Researcher: The target is a type II toxin-antitoxin system MqsA family antitoxin from the Telluria group.

Target sequence: MDGKQKPPSSSDSTTSPSSSSPSTLFDARCAYCGEAGLEVRRVTRHFGRNEHLLLIENIPLYHCPHCAADYFSAQTMHEIERIKSQRLTLAVPRSVPIAEFRS

Starting minibinder: QSAERELERALRELERRTRELYRRYREKGISSKEFLKQFFPLQEAFARRRRRFLRESRSERALRKVRRQARVLKRFQEEILELIQ

Modelled complex:
Amino acid sequence: MDGKQKPPSSSDSTTSPSSSSPSTLFDARCAYCGEAGLEVRRVTRHFGRNEHLLLIENIPLYHCPHCAADYFSAQTMHEIERIKSQRLTLAVPRSVPIAEFRS
Amino acid sequence: QSAERELERALRELERRTRELYRRYREKGISSKEFLKQFFPLQEAFARRRRRFLRESRSERALRKVRRQARVLKRFQEEILELIQ
Repeated sequence: MDGKQKPPSSSDSTTSPSSSSPSTLFDARCAYCGEAGLEVRRVTRHFGRNEHLLLIENIPLYHCPHCAADYFSAQTMHEIERIKSQRLTLAVPRSVPIAEFRS
Repeated sequence: QSAERELERALRELERRTRELYRRYREKGISSKEFLKQFFPLQEAFARRRRRFLRESRSERALRKVRRQARVLKRFQEEILELIQ
């Protein structure tokens, strides 16, 4: 039965962000050597130039500590292709400062 | 060693066939989605040969060989992503 404690504050309207730890994929095996222990890192890549620059963040890159392979899964490469082909609907414009190096 | 030469030949074959696929993408208008759909069986065939090489050789030298290739393979995927639109 609930006690006499005051609820701590007013409404919590924030959805908790889940922080993905950079974890070993359970039971995942390296595509190139077959060993378990595949790790995942999140990386950013940029595509295009100037006013057509696209950044894709939070891309899962797999790393195998046994054979040192770093690779994107087929699913990841297909999703990158999808984002690039549908950038007008999937990307969110942001302002970025640009500086030019002077000689 | 014959097994190391076979693995190197397999990597060159992946590269050759991928360049041909990229030419078709650039010149004949297959889509980037179709390019990737055709690319991954080529990459998987190479991956199977790499797994077989490691399984059969079971040596530190063989492991060093495949670790040296890893940098090339990573750049290969990165270049594909940059080249397709």

Modeller: All structures and effects on binding here are computed predictions, not measurements.

Researcher: Binder A47 rests on target Y32, and binder Q85 grazes target K84 and S85. Does the A47Q+Q85N variant lose affinity?

Modeller: No, predicted affinity is about preserved, so the starting sequence remains the working design. Both new residues make similar contacts. Binder K74 gains a salt bridge to target D70 while binder Q43 lets go of target Y32, changes that may cancel.

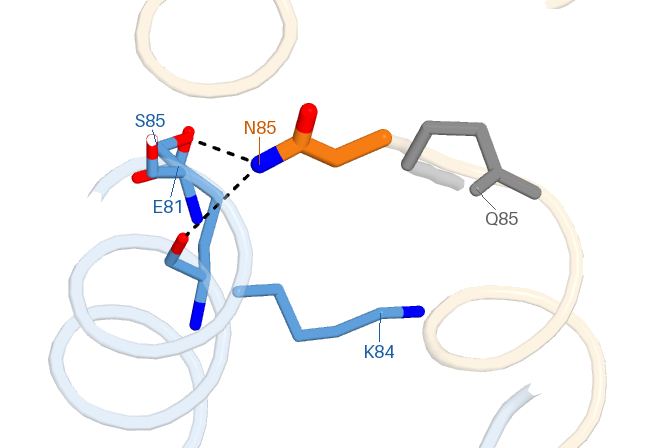
Q85N beside target E81, K84 and S85, with the old side chain gray, the new one orange and target residues blue. Each close-up shows one of several predicted models, with close polar atoms joined by dashes; the text follows the consensus of the predictions, so the two can differ.

Researcher: Binder L36, in helix 2, lies against target M77, H78 and E81. L36V: keep or toss?

Modeller: Toss; predicted binding worsens sharply, and no reliable pose emerges. Valine branches next to the backbone, which may suit neither its own helix nor the fit against the target's.

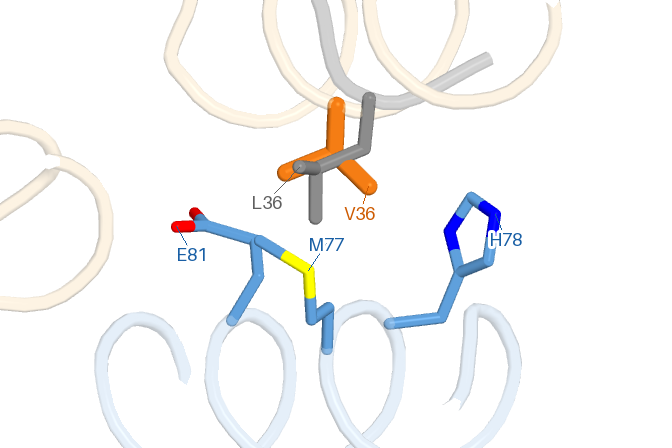
L36V with target M77, H78 and E81.

Researcher: Binder S32 hydrogen-bonds to target E81. Any binding benefit from S32D?

Modeller: None. It's a large predicted liability. The binder cannot be placed with confidence, probably because aspartate sets a negative charge against the glutamate.

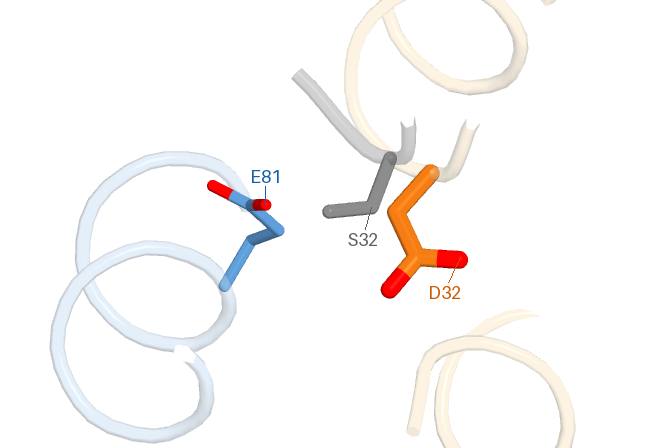
S32D with target E81.

Researcher: In helix 3, binder R67 hydrogen-bonds to the backbone of target P65 and H66 and touches target C67 and A68. Binder V66 and E82 make only glancing contact. Any penalty from V66T+R67Q+E82Y?

Modeller: None predicted, and no bonus either. Q67 keeps the packing without the hydrogen bonds. The pose shifts and binder R50 bonds to target Y32's backbone, perhaps compensating.

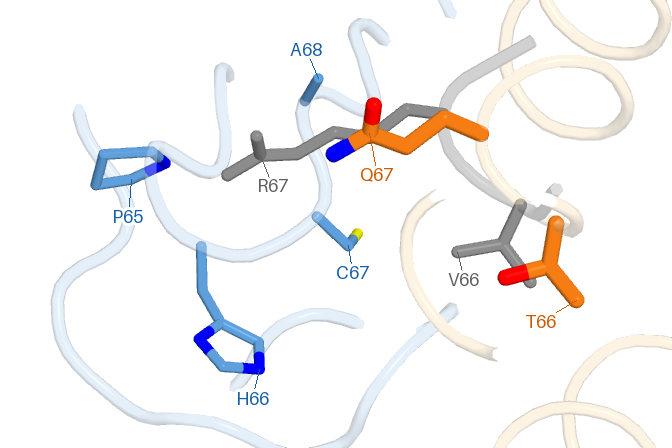
R67Q and V66T with target P65, H66, C67 and A68.

Researcher: Binder L73 leans on target Y32. Is the L73Q variant worse at binding than the working design?

Modeller: Yes, it is predicted to be worse. Q73 still reaches the tyrosine, but binder I80 loses target M77. A polar amide probably covers the ring less well than leucine.

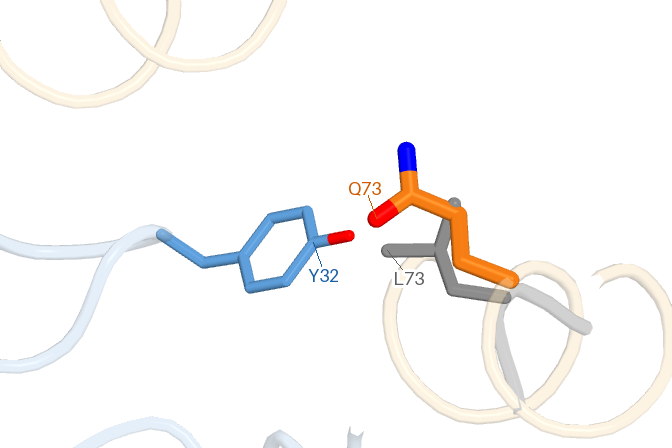
L73Q with target Y32.

Researcher: Binder Q43 hydrogen-bonds to target Y32, binder R51 to target A31's backbone, and binder R67 to the backbone around target H66. In which direction does Q43E+R51E+R67K push binding?

Modeller: Steeply downward, as modelled. In a shifted pose, E43 and E51 bond to target Y32, but the arginines' original hydrogen bonds vanish. Loosening two loop anchors together may be the cost.

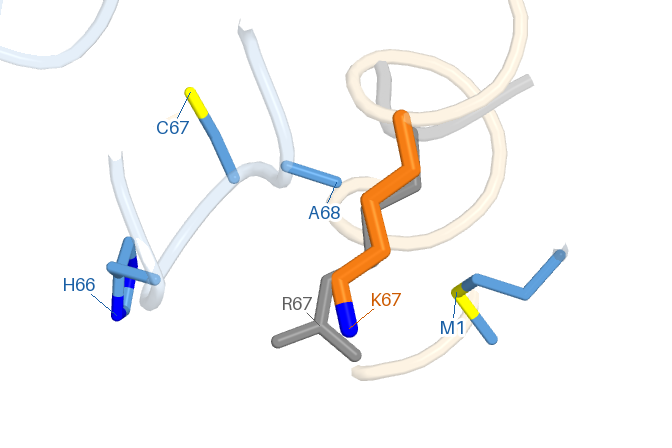
R67K with target H66, C67 and A68, the old binder laid onto the new pose.

Researcher: Binder F40 covers target A74, M77 and H78. Does the F40Y variant lose affinity?

Modeller: Yes, much predicted affinity is lost. Y40 keeps target A74 and M77 but loses H78, suggesting that the added hydroxyl fits poorly against this helix.

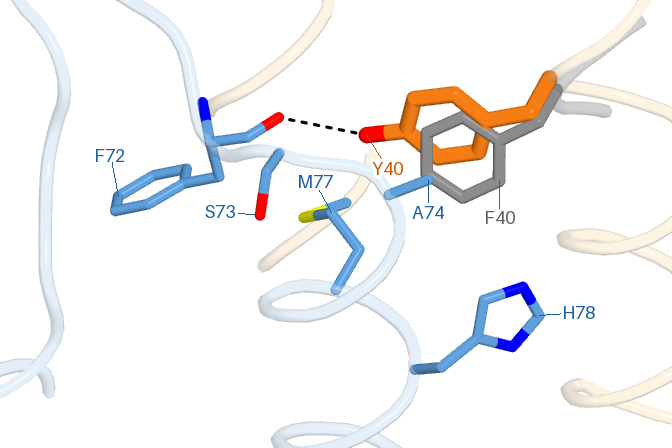
F40Y with target A74, M77 and H78.

Researcher: Binder L63 touches target H66, binder R67 holds that same loop, and binder Q85 brushes target K84. L63A+R67I+Q85H: keep or toss?

Modeller: Toss; computed binding worsens greatly. A63 makes no lasting contact, I67 keeps only target C67, and H85 stays peripheral. A looser hold on the loop is the likely cause.

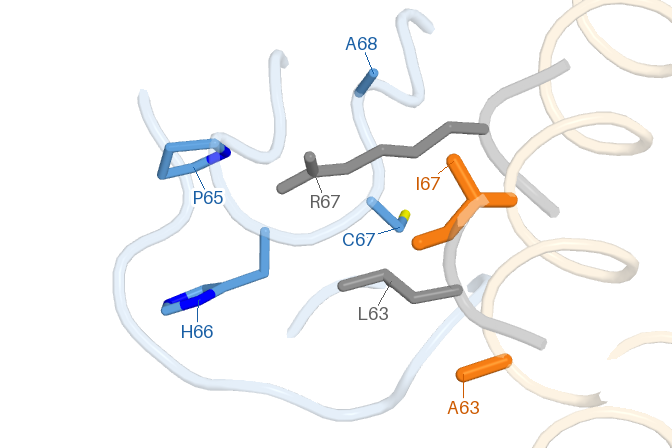
R67I and L63A with target P65, H66, C67 and A68.

Researcher: Binder A47 and L54 touch target Y32 and C33 respectively, while binder L81 nestles among target F47, F72, M77 and I80. Any benefit from A47Y+L54I+L81W?

Modeller: None. It's a severe predicted liability, with no dependable pose. Two bulky rings may crowd the interface, though no single edit can be blamed.

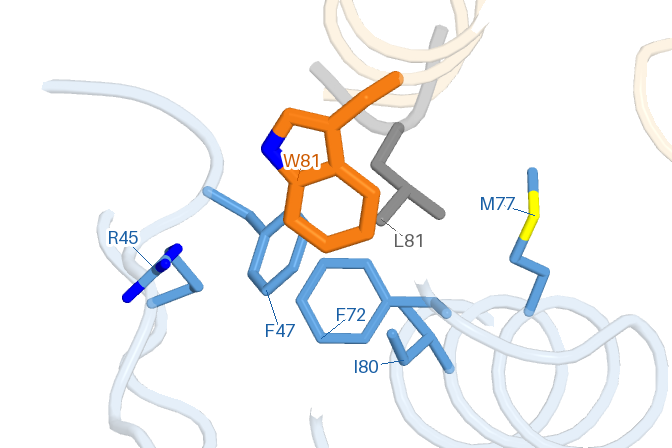
L81W with target F47, F72, M77 and I80.

Researcher: Binder R67 holds the target's H66 loop, binder L81 fills that hydrophobic patch, and binder Q85 skims target K84. Any penalty from R67L+L81M+Q85E?

Modeller: Yes, a heavy predicted penalty, and the binder's placement becomes uncertain. Leucine's side chain cannot replace arginine's hydrogen bonds, and flexible methionine may fill the patch less snugly.

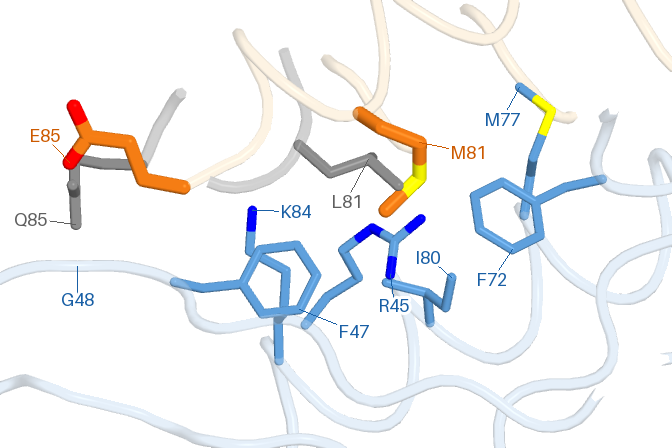
L81M and Q85E with target F47, F72, M77, I80 and K84.

Researcher: Binder R49 has no consistent target contact. Is the R49K variant worse at binding than the working design?

Modeller: No, it is predicted to be about equivalent. K49 also stays off the interface and keeps the charge, which probably explains it.

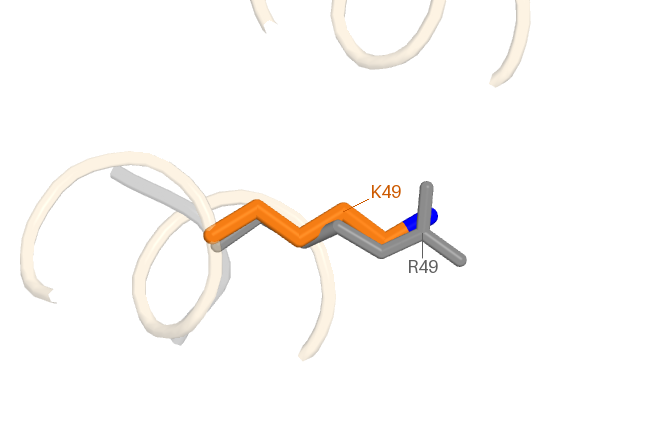
R49K, with no target residue near enough to draw.

Researcher: Back to binder L36, against target M77, H78 and E81. In which direction does L36D push binding?

Modeller: Nowhere; predicted binding stays roughly put. D36 hydrogen-bonds to target H78 and the pose shifts. Binder S32 releases target E81, while binder Y22 and Y25 bond to target E81 and H78 respectively. This polar network may offset the lost packing.

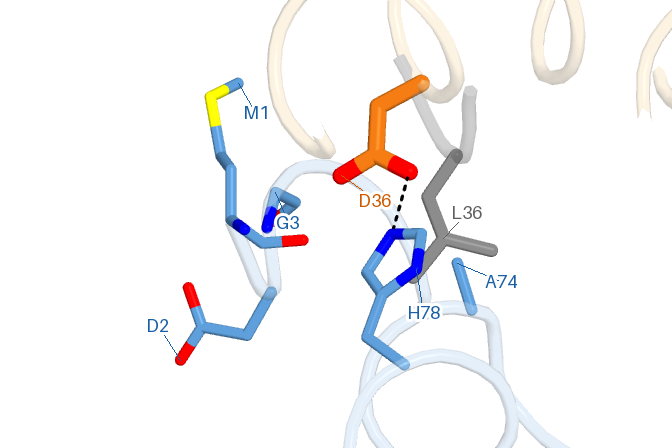
L36D with target A74 and H78, the old binder laid onto the new pose.

Researcher: Binder S32 bonds to target E81, binder L63 touches target H66, and binder E78 forms a salt bridge with target R45. Does the S32T+L63M+E78R variant lose affinity?

Modeller: Yes, predicted affinity falls steeply, leaving no trustworthy pose. Turning a salt bridge into a pair of positive charges is a plausible cause, though the other edits may contribute.

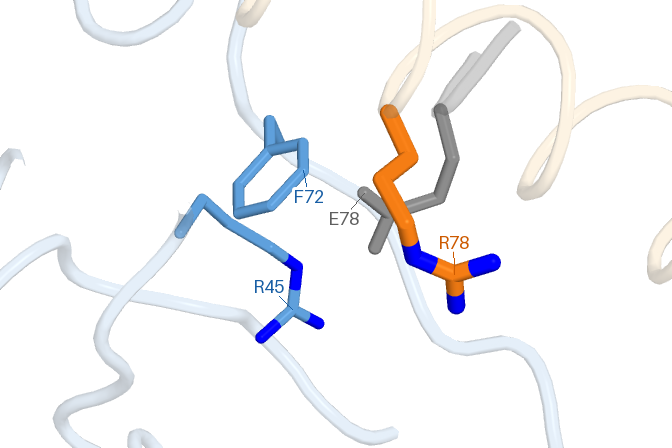
E78R with target R45 and F72, the variant laid onto the earlier design's pose.

Researcher: Binder L36 still meets target M77, H78 and E81. L36I: keep or toss?

Modeller: Toss; modelled binding worsens. I36 touches the same residues, while binder I84 loses target E81. As with valine, branching near the backbone may be the problem, so hydrophobicity alone seems insufficient.

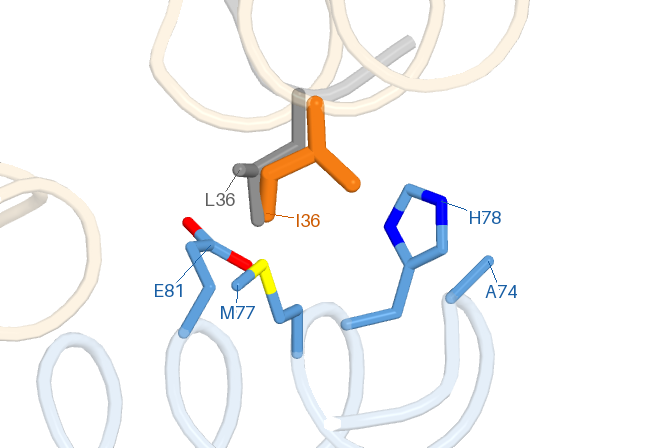
L36I with target A74, M77, H78 and E81.

Researcher: Binder K33 grazes target H78 and E81, and binder F40 covers target A74, M77 and H78. Binder K74 touches target D70, close to the target's positive R45. Any benefit from K33L+F40N+K74S?

Modeller: Yes, a predicted benefit, and this becomes the working design. N40 keeps target A74 and hydrogen-bonds to H78, S74 still touches target D70, and L33 remains marginal. The new bond and relief of charge repulsion may both help, but their shares cannot be separated.

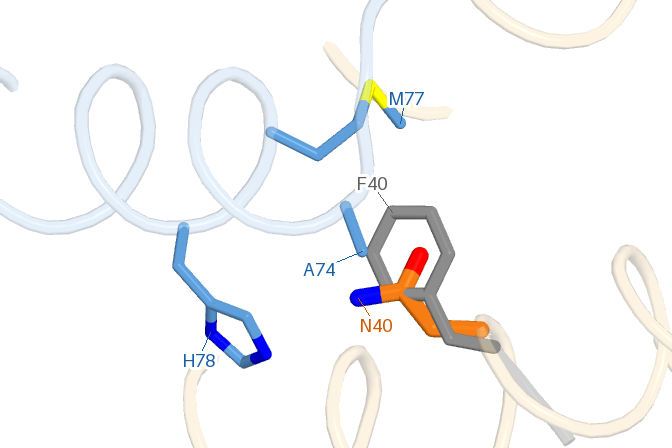
F40N with target A74, M77 and H78, the old binder laid onto the new pose.

Researcher: Binder L73 sits on target Y32, and binder Q85 now rests on target K84. Any penalty from L73F+Q85H?

Modeller: Yes, a large predicted penalty. F73 still meets the tyrosine, H85 only brushes the lysine, and binder S74 gains a bond to target D70's backbone. These contacts don't readily explain so large a drop.

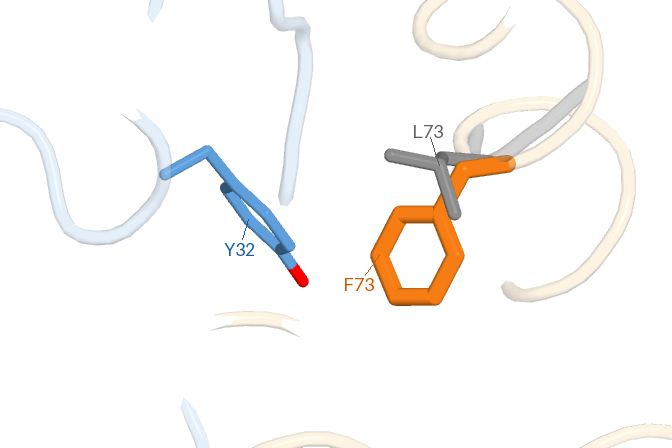
L73F with target Y32.

Researcher: Binder K37 skims target H78, and binder R50 lies on target Y32. Is the K37R+R50A variant worse at binding than the working design?

Modeller: No, it is predicted to be better, and both edits carry forward. R37 stays peripheral and A50 still touches target Y32. That tyrosine gains a backbone bond with binder R51 and packing from binder A70, though it loses its bond to binder Q43. A smaller side chain may let it settle between the helices, but neither edit is tested alone.

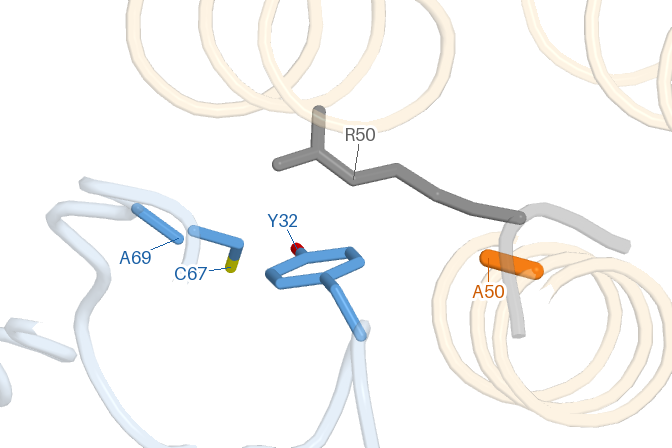
R50A with target Y32, C67 and A69.

Researcher: Binder R67 bonds to target H66's backbone. Binder Q77 bonds to target F72's backbone and lies against target Y71, F72 and M77. In which direction does R67N+Q77E push binding?

Modeller: Far downward in the prediction, with no credible pose. Glutamate lacks glutamine's hydrogen-bond donor and may bury a charge, while asparagine may be too short to reach the loop.

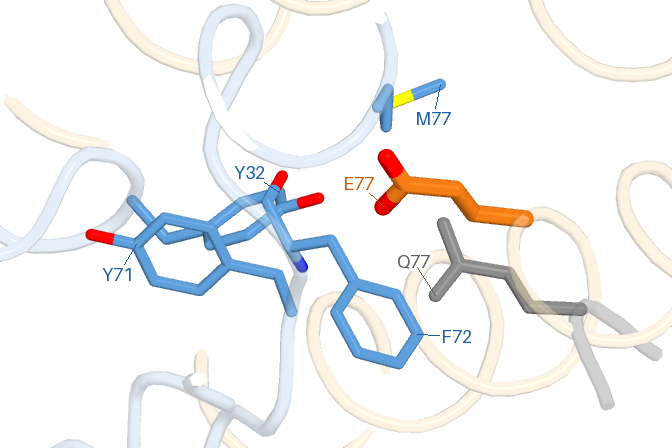
Q77E with target Y32, Y71, F72 and M77.

Researcher: Binder A47 now touches target A31 and Y32. Does the A47Q variant lose affinity?

Modeller: No, it gains predicted affinity and becomes the working design. Q47 keeps both contacts and adds a hydrogen bond to target Y32, the likely source of the gain. The same edit alongside Q85N is neutral in the starting design, so its value may depend on its surroundings, perhaps the room left by R50A.

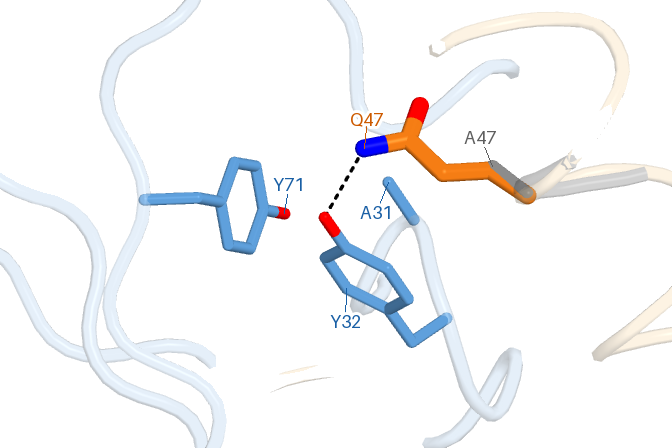
A47Q with target A31, Y32 and Y71.

Researcher: Which design is best overall?

Modeller: The one carrying K33L+K37R+F40N+A47Q+R50A+K74S. It is predicted to bind far better than the start, with a confidently modelled interface.

Final sequence: QSAERELERALRELERRTRELYRRYREKGISSLEFLRQFNPLQEAFQRRARRFLRESRSERALRKVRRQARVLSRFQEEILELIQ

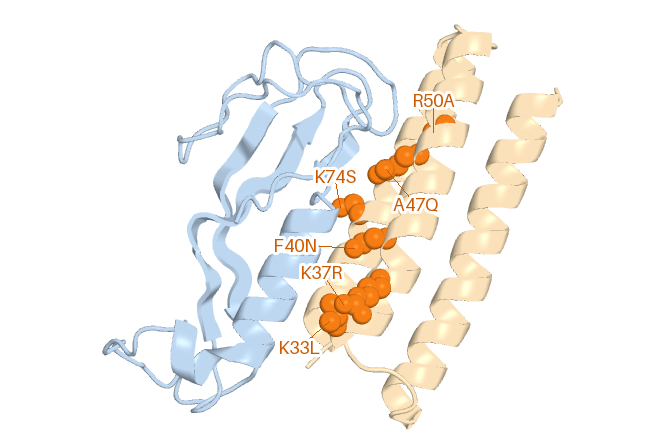
The final complex, with the target pale blue, the binder pale orange and side chains that differ from the start as orange spheres.

Researcher: What does this target want from a binder?

Modeller: The predictions favor enclosing target Y32 with binder F46, a hydrogen-bonding Q47, and small A50 and A70, with leucine retained at binder position 73. They favor arginines at binder positions 51 and 67, bonding to the backbone of target A31 and H66.

Along the target's helix, they favor binder S32 bonding to target E81, binder L36 for packing, and binder N40 bonding to target H78. From helix 3, they favor an amide at 77 for target F72's backbone, an acid at 78 for target R45, a small neutral residue at 74, and leucine at 81 for the hydrophobic patch.

On the binder, single edits argue against aspartate at 32, valine or isoleucine at 36, tyrosine at 40 and glutamine at 73. Less certainly, because the edits come in groups, the predictions disfavor an acid at 77, a positive charge at 78, replacing L81, or giving up both arginine anchors at once.